Sequence edits in a minibinder against a Dehalococcoidia hydrolase

The target was an alpha/beta fold hydrolase from a Dehalococcoidia bacterium.

Target sequence: MMRYSAIGIYSTGKILLDGVIASPGDGGVRVSAVLICHPHPMLGGDMNNPVVSAVEVEANERGLASMRFDFRGVGRSEGDFSNGEQEWNDVKHALNFLKGFPGVDGSKIGVVGYSFGASVVLRAISKLKPVKAFALVAPPLGSLHASGVKKDKRSKLFVVGQNDNVVPSLQLQRQLDDLRGPVQFTEIPEADHRLNGHEQTVAKRVVDFMVTTLLS

Starting binder sequence: MVEILDHSYDEKKDTLNVRFKTSEGEEYKLIIVRDPEKGPYAVKEYKLMKDDEKGEDLSEEEKKDFLKNEVKGPNEKDLEKFAEALLFELQ

A model of the two together, with the target as the first chain:
């Protein structure tokens, strides 16, 4: 059973980010946790996105703590949205906050990124040291070419809709052959880029991966 | 919100072509010329037009309705910011 807390996270420049953490509270066994990074705000993305929410709910039902937050300039988060230039700092600071949060086992943190969130995570992957595993949902293909991605050996799951017109599934699959470390891939039948109507299916796959990988 | 129908990139012109459908079913094309000197997702020029054989421009009222109904986000809602978002998502 998780307790939900509204939180503020300081990022670089003393920018206060708005977020929500679900945790078991003090006094119990520490649990694994997932940080969930939302899709592009110009296309409707924020921490309340249906895929983000579904991953949180599934993670919490499976005994994982979760944290979601609004990137700089989104919702009540301070600062200015920078279209990927500075948002990696937000992920880094959110991770450090989650790692030290009561009830969380800071050695067992996974990161989930959806679309924009996946790209931010991939482009900064070498700077995200306390992450054990990554789930990357509908990642922009250009982000797979970012420096450090091909050298990173941590476990990764890639998820994409069969009918995604933004991230073509076949092209994504071909780019995974160049990655090091364990890589898993799942195509969601009939799903488009928004994963509309498939949020629970995506969440179940992502959380199954996190449970398996974080507890091994 | 928009549904991306397809997209293509012309390397010689540094130009992204995006076809999409609005929530009301209107089909549009957005042509985006990159400004790589200002950043990997910076926009030099853009043109929003109807995706029909005539390639008609949208009226100023149609552009205002499009921005109001289809574009979200934290920054001032204009076509340049929307084009930057599409560059990030598609390139």
């Amino acid at each position: 059973m998780m307790r939900y807390s509204a939180i503020g996270i300081y990022s670089t420049g003393k920018i206060l980010l708005d977020g929500v953490i679900a945790s078991p509270g003090d006094g119990g066994v520490r649990v694994s946790a997932v940080l969930i990074c939302h899709p592009h705000p110009m296309l409707g993305g924020d921490m309340n996105n249906p895929v983000v929410s579904a991953v949180e709910v599934e993670a919490n039902e499976r005994g994982l703590a979760s944290m979601r937050f609004d990137f700089r300039g989104v919702g009540r988060s301070e600062g200015d949205f920078s279209n990927g230039e500075q948002e990696w700092n937000d992920v880094k600071h959110a991770l450090n906050f989650l790692k030290g949060f009561p009830g969380v086992d800071g050695s067992k943190i996974g990161v989930v990124g959806y679309s924009f969130g996946a790209s931010v995570v991939l482009r900064a992957i070498s700077k995200l040291k306390p992450v054990k595993a990554f789930a990357l949902v509908a990642p922009p293909l250009g982000s797979l070419h970012a420096s450090g991605v091909k050298k990173d050996k941590r476990s990764k799951l890639f998820v994409v809709g069969q009918n995604d017109n933004v991230v073509p599934s076949l092209q994504l699959q071909r780019q995974l052959d160049d990655l090091r470390g364990p890589v898993q891939f799942t195509e969601i039948p009939e799903a488009d880029h928004r994963l509309n109507g498939h949020e629970q299916t995506v969440a179940k796959r992502v959380v199954d991966f996190m449970v398996t990988t974080l507890l091994s | 919100m928009v549904e991306i129908l397809d997209h293509s990139y012309d390397e010689k012109k540094d130009t992204l072509n995006v076809r999409f459908k609005t929530s009301e079913g209107e089909e549009y094309k957005l042509i985006i010329v990159r400004d790589p000197e200002k950043g990997p997702y910076a926009v030099k020029e853009y043109k929003l037009m109807k995706d029909d054989e005539k390639g008609e421009d949208l009226s100023e009222e149609e552009k205002k309705d499009f921005l109001k109904n289809e574009v979200k986000g934290p920054n001032e809602k204009d076509l340049e910011k929307f084009a930057e978002a599409l560059l990030f998502e598609l390139q």

All structures and binding effects described here were computed rather than measured, and experiments might show otherwise.

1. The first variant introduced Lys81Gln/Glu89Lys into the binder's second helix. Lys81 had grazed target Met42, while Glu89 had packed against target His40 and Leu43 and hydrogen-bonded to Ser115. With these edits, binding was predicted to weaken greatly, and the starting sequence remained the working design. The variant could not be placed reliably on the target. A long, positive side chain may have been unsuited to the site around binder position 89, but the two edits were not separated.

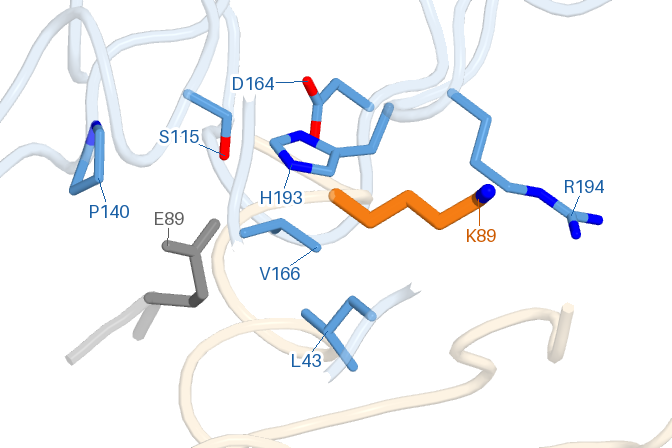
Glu89Lys superimposed on the earlier pose, with the old side chain in gray, the new one in orange and target residues including Leu43, Ser115 and His193 in blue. Dashes in these pictures mark polar contacts in a single prediction; some don't hold up in repeat predictions, and the text doesn't count them.

2. Leu86Val/Glu89Lys paired the same charge reversal with a shorter side chain at binder Leu86, which had lightly touched target Leu43. This variant was predicted to perform far worse than the working design. Again, no dependable binding geometry emerged. The shared lysine was the likeliest cause, although it was never tested alone.

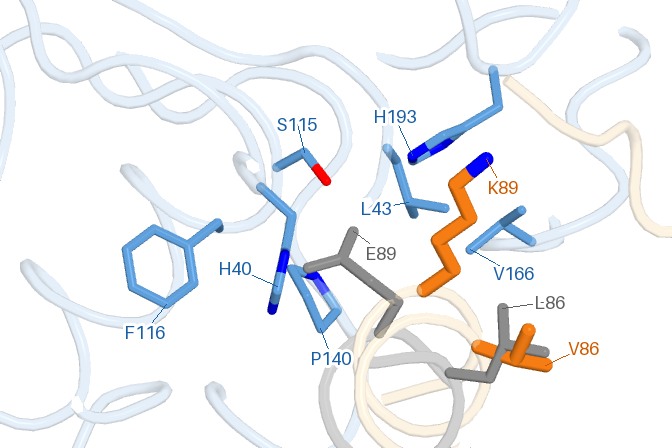
Leu86Val/Glu89Lys superimposed on the earlier pose, near target His40, Leu43, Ser115 and Phe116.

3. Met1Phe/Lys72Phe put aromatic rings at two binder loop positions. Met1 had rested on target Leu43, and Lys72 had contacted target Gly44 and formed a backbone-to-backbone hydrogen bond with Met42. Modelled binding was preserved, and the edits were not kept. Phe1 reached target Gly44 and Arg194 as well as Leu43, Phe72 retained the lysine's contacts, and binder Gln91 gained a backbone bond to target Gly142. The added contacts brought no evident benefit.

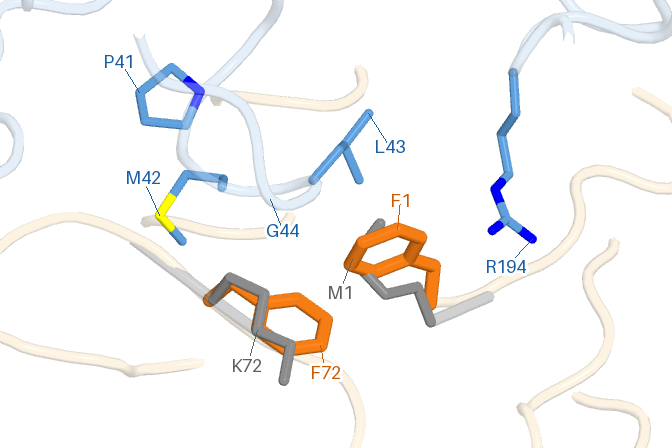
Met1Phe/Lys72Phe with target Pro41, Met42, Leu43, Gly44 and Arg194.

4. Lys72Gly/Gln91Phe removed the binder side chain beside target Met42 and Gly44 and replaced the terminal glutamine, which had skimmed target Gly142. The variant was predicted to lose much of its affinity. Gly72 made no persistent contact, binder Pro74 lost its packing against target Pro41 and Phe81, and Phe91 stayed peripheral. Glycine may have made the loop too flexible, though a cost from Phe91 could not be excluded.

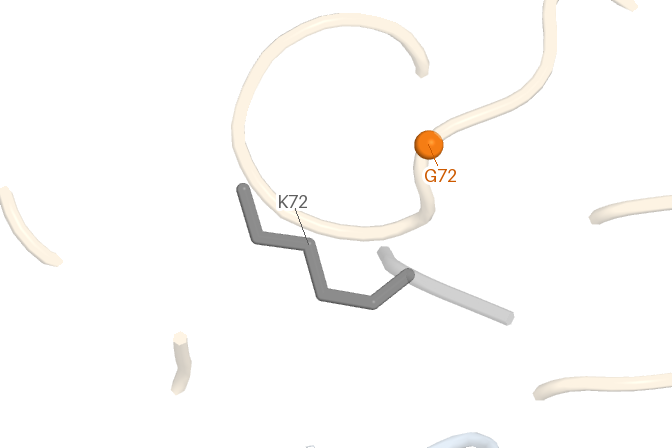
Lys72Gly, with the old binder superimposed on the new pose and no target residue near enough to draw.

5. Ile4Phe/Phe82Asn altered two hydrophobic binder residues. Ile4, in the first strand, had packed against target Val166 and bonded through its backbone to Asn165, while Phe82, in the second helix, had lain against target Leu43. The prediction was that the pair weakened binding severely. No trustworthy pose was obtained, so crowding by the new ring could not be distinguished from loss of nonpolar packing in the helix.

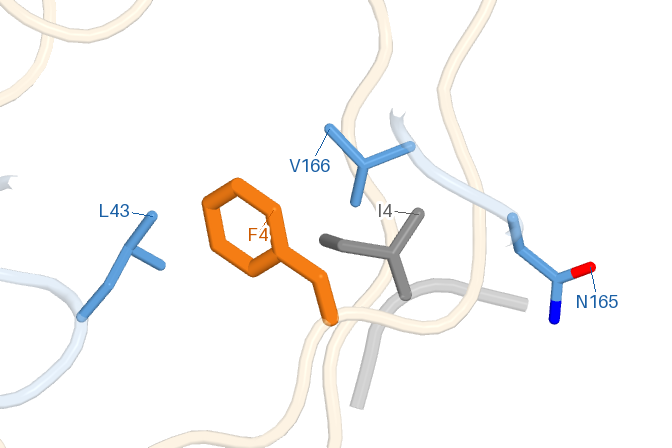
Ile4Phe with target Leu43, Asn165 and Val166.

6. Leu86Ile changed the branching of a binder helix residue at the edge of target Leu43. The edit was classed as affinity-neutral in the prediction and was not carried forward. Ile86 touched Leu43 just as lightly, and binder Gln91 gained the backbone bond to target Gly142. This marginal site apparently accepted another aliphatic residue of equal size.

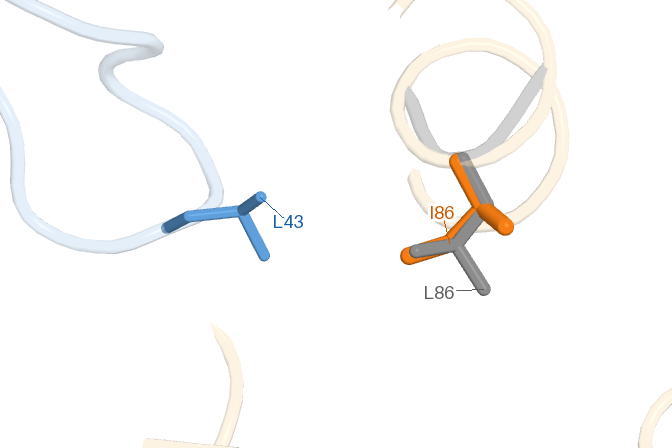
Leu86Ile beside target Leu43.

7. Leu5Lys placed a positive charge in the binder's first strand, where Leu5 had only brushed target Asn165. With this edit, binding was expected to stay about the same, and the working design was unchanged. Lys5 made similarly slight contact, suggesting that the interface depended little on a hydrophobic side chain there.

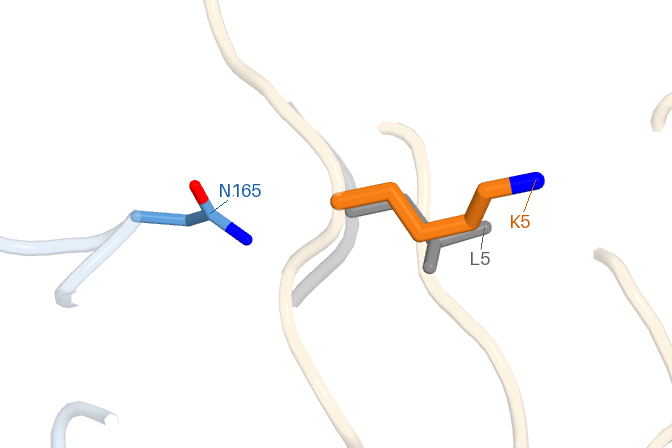
Leu5Lys beside target Asn165.

8. Glu84Leu/Leu86Tyr modified the binder's second helix. The Glu84 backbone had hydrogen-bonded to target Asn83, and Leu86 had grazed target Leu43. In the computed comparison, the variant performed far worse than the working design. Its position on the target was uncertain, leaving no contacts to explain the loss. Either the bulk of tyrosine or the replacement of a charged residue by a nonpolar one could have disturbed the helix's fit.

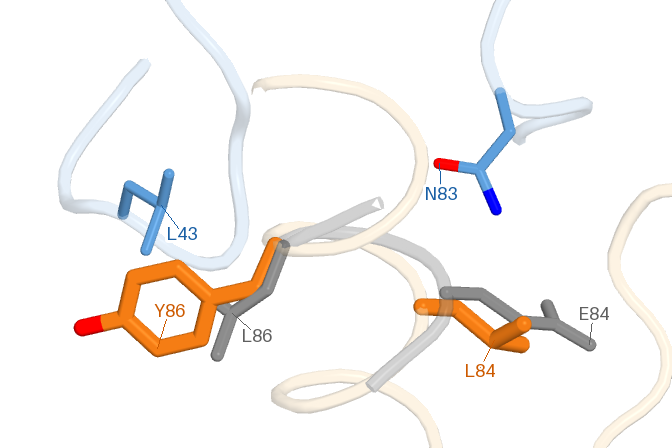
Glu84Leu/Leu86Tyr with target Leu43 and Asn83.

9. Lys72Tyr/Glu89Thr changed the binder loop residue beside target Met42 and Gly44 and shortened the helix residue that had reached target His40, Leu43 and Ser115. Predicted binding was preserved, and neither edit was adopted. Tyr72 kept the backbone bond and packed against target Met42, Leu43 and Gly44, while Thr89 retained only Leu43. Binder Gln91 again bonded to target Gly142. The bond to Ser115 thus appeared dispensable, although gains elsewhere may have offset its loss.

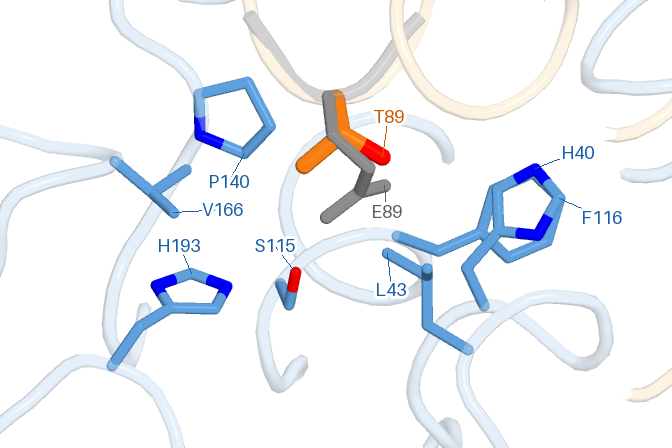
Glu89Thr among target residues including His40, Leu43 and Ser115.

10. Glu89Tyr alone put a large aromatic residue where the binder's glutamate had met target His40, Leu43 and Ser115. A large loss of affinity was predicted. Tyr89 packed against target Leu43, Val166 and His193 and hydrogen-bonded to Ser115 and His193, but no longer packed against His40. The backbone bond to target Asn165 shifted from binder Ile4 to Leu5. The richer contacts did not explain the result; the rigid ring may have been too large to fit without strain.

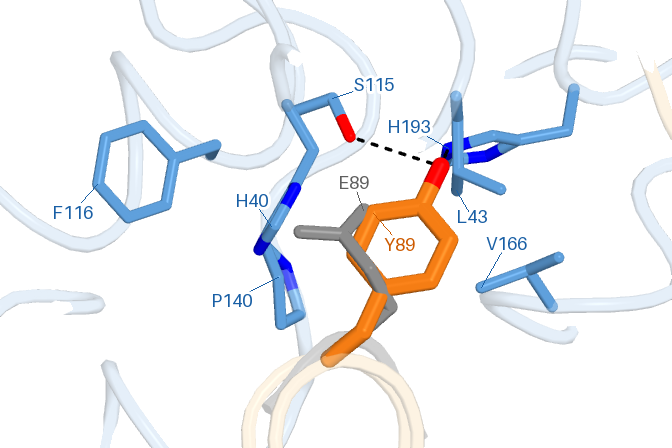
Glu89Tyr with target His40, Leu43, Ser115, Val166 and His193.

11. Glu89Leu replaced the same glutamate with a medium-sized nonpolar residue. The prediction was that this edit strengthened binding, and the variant became the working design. Leu89 kept the packing against target His40 and Leu43 without the bond to Ser115. Binder Leu5 gained a backbone bond to target Asn165, and binder Phe88 lost contact with target Gly84. Leucine probably filled this partly hydrophobic site while avoiding the cost of stripping water from a charged group.

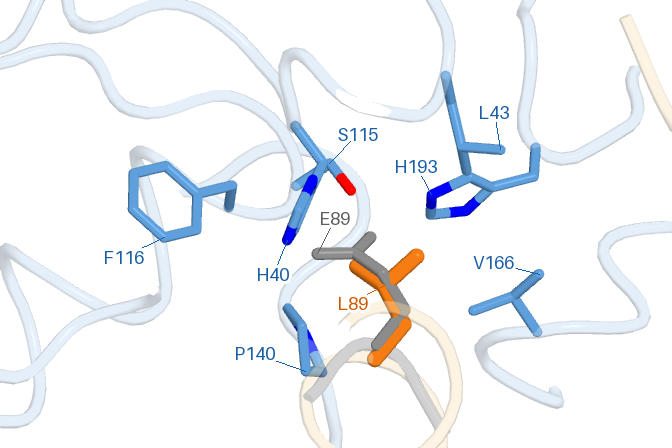
Glu89Leu with target His40, Leu43, Ser115 and Phe116.

12. Ile4Gln/His7Tyr edited the first strand of the binder, which now carried Leu89. Ile4 had packed against target Val166 and made a backbone bond to Asn165, and His7 had hydrogen-bonded to the Asn165 backbone. The pair was computed to be affinity-reducing and was dropped. Both bonds disappeared: Gln4 only skimmed target Asn165, and Tyr7 made glancing contact with target Asn165, Val166 and Pro168. Loosening of the strand probably outweighed any relief from binder Glu3 no longer lying near the like-charged target Asp192.

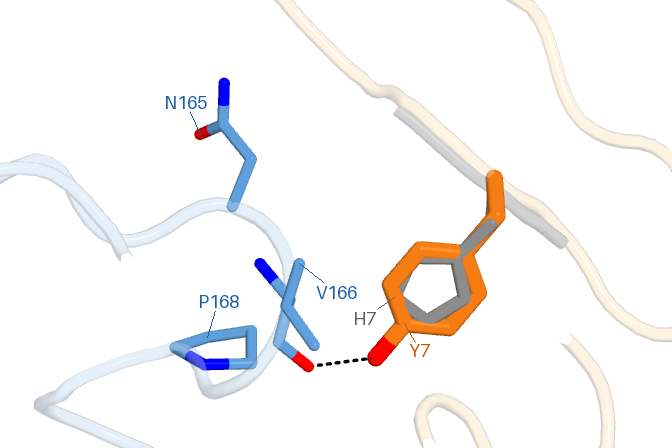
His7Tyr with target Asn165, Val166 and Pro168.

13. Ile4Leu/Ala85Gln combined a conservative change at the same strand position with enlargement of binder Ala85, which had sat against target His40 and Met42 from the second helix. With both edits, binding was predicted to weaken sharply. Leu4 kept target Val166 but lost the bond to Asn165. Gln85 additionally reached target Asn83, and neighboring helix residues gained contacts, yet binder Leu89 came away from target His40 and Leu43. The longer side chain may have shifted a closely seated helix, though its effect was not isolated.

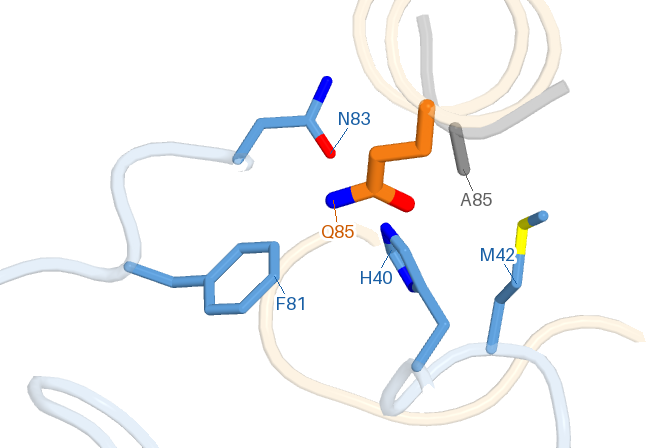
Ala85Gln with target His40, Met42, Phe81 and Asn83.

14. Leu5Asp/Leu89Asn exchanged two binder leucines for polar residues. The Leu5 backbone had bonded to target Asn165, and Leu89 had packed against target His40 and Leu43. The variant was predicted to fare far worse than the working design. Asp5 kept the backbone bond, whereas Asn89 lost Leu43, and new packing elsewhere, including binder Val71 against target Met42, did not compensate. An amide probably suited position 89 less well than leucine did, although the added negative charge may also have contributed.

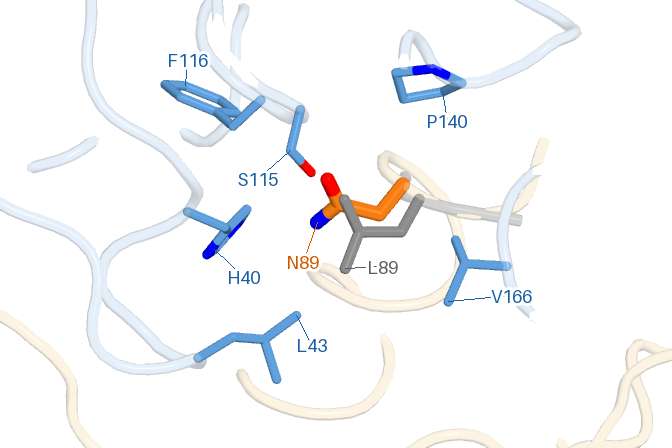
Leu89Asn with target His40, Leu43, Ser115 and Phe116.

15. Val2Leu lengthened a residue in the binder's N-terminal loop that had scarcely reached target Leu43. Computed binding was essentially unchanged, and valine was retained. Leu2 packed more fully against Leu43, but extra contact from a probably mobile chain end seemed to add little.

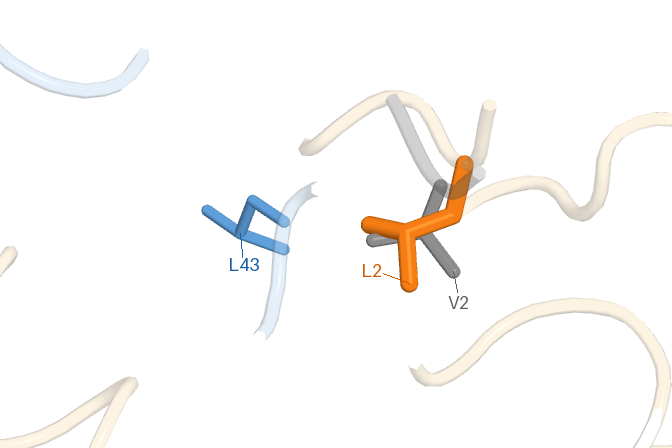
Val2Leu beside target Leu43.

16. Pro74Lys replaced a binder loop proline that had nestled against target Pro41, Gly73, Val74 and Phe81. The variant was expected to keep the affinity of the working design and was not adopted. Lys74 had no lasting contact, and binder Lys72 and Gly73 lost their backbone bonds to target Met42 and Pro41, respectively. These losses did not account for the neutral result, which suggested that the loop contributed less than its contacts implied.

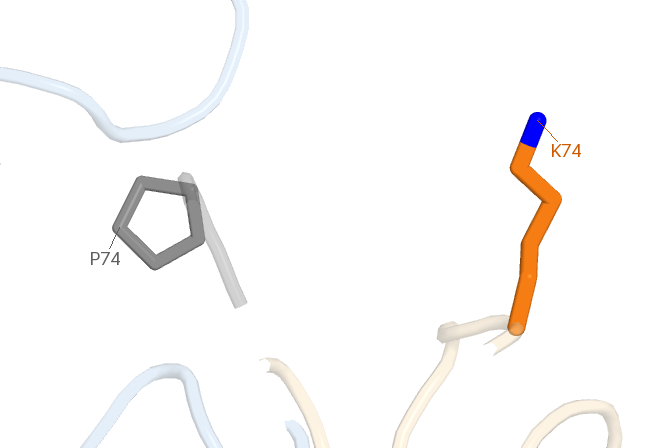
Pro74Lys, with the old binder superimposed on the new pose and no target residue within drawing range.

17. Phe82Asn was made alone, at a binder helix position that in the working design only lightly touched target Met42 and Leu43. The edit was predicted to weaken binding greatly. Asn82 packed against Met42, and binder His7 gained a bond to the target Val166 backbone, but binder Lys72 and Gly73 lost their backbone bonds to the target. Since Pro74Lys had shed those same bonds without penalty, the contacts gave no clear explanation. The phenyl ring may have supported the binder's own fold, which would also fit variant 5.

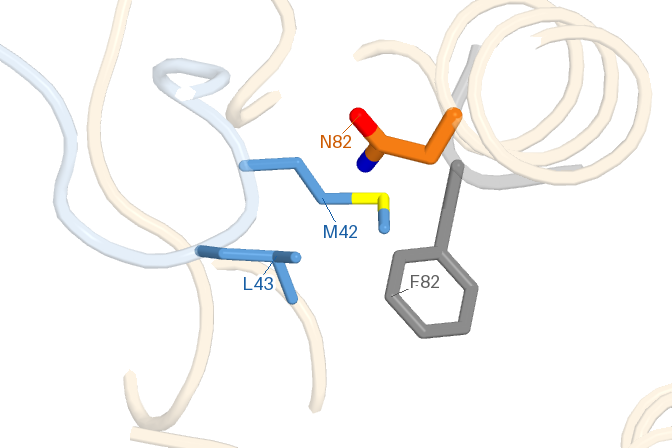
Phe82Asn with target Met42 and Leu43.

18. Ile31Thr/Phe88Leu changed the binder's third strand and second helix. Ile31 had made no sustained target contact, while Phe88 had packed against target Asn83, Phe116 and Ser119. The pair was classed as affinity-enhancing in the prediction and became the working design. Thr31 stayed off the interface, and Leu88 retained Asn83 and Phe116. Binder Leu5 lost its bond to target Asn165, and binder Glu3 no longer lay near target Asp192. A smaller residue at 88 may have seated the helix better, but reduced repulsion or an effect of Thr31 on the fold was also possible.

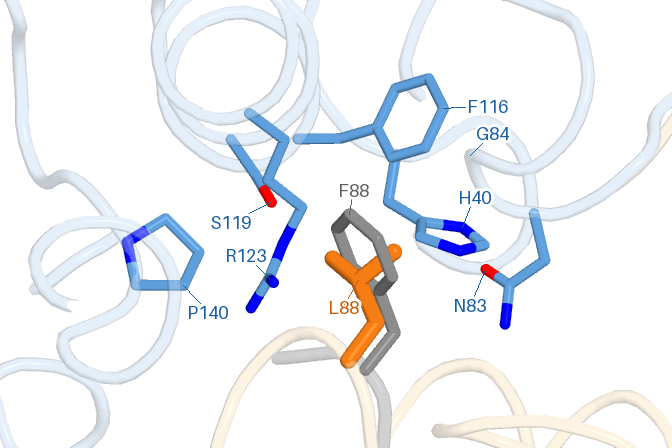
Phe88Leu among target residues including Asn83, Gly84, Phe116 and Ser119.

The best design overall carried Ile31Thr/Phe88Leu/Glu89Leu. It was predicted to bind better than the starting design, with a confidently modelled interface.

Final binder sequence: MVEILDHSYDEKKDTLNVRFKTSEGEEYKLTIVRDPEKGPYAVKEYKLMKDDEKGEDLSEEEKKDFLKNEVKGPNEKDLEKFAEALLLLLQ

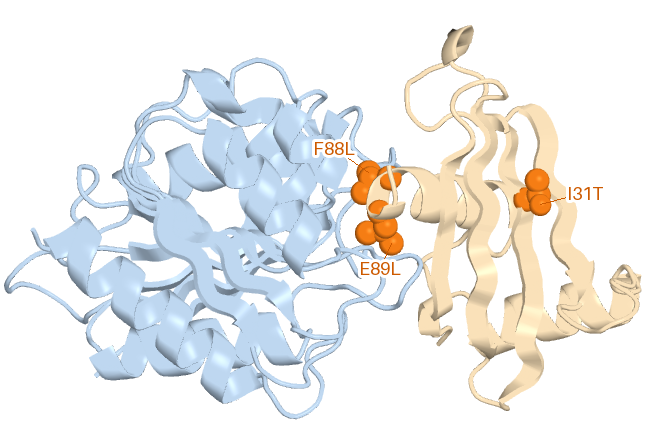
The whole final complex, with the target in pale blue, the binder in pale orange and the side chains changed by Ile31Thr/Phe88Leu/Glu89Leu as orange spheres.

For this target, the predictions favored a binder helix presenting small to medium nonpolar side chains: Ala85 against target His40 and Met42, Leu88 against target Asn83 and Phe116, Leu89 against target Leu43, and Leu90 against target Val166. Leucine at 89 had the clearest support, since Leu88 was tested only alongside Thr31 and Leu90 was never varied. The predictions also favored keeping the aromatic ring of binder Phe82, along with the branched Ile4 and hydrogen-bonding His7 that held the first strand against target Asn165 and Val166. Binder position 72 bonded to the target through its backbone and tolerated lysine or an aromatic residue, while added bulk at the N-terminus brought no evident gain. The edits most clearly to avoid were tyrosine at binder position 89 and asparagine at 82. On the weaker evidence of paired edits, the predictions also disfavored lysine or asparagine at 89, glutamine at 85 and glycine at 72. A suitable size and polarity along the helix appeared to matter more than additional contacts or hydrogen bonds.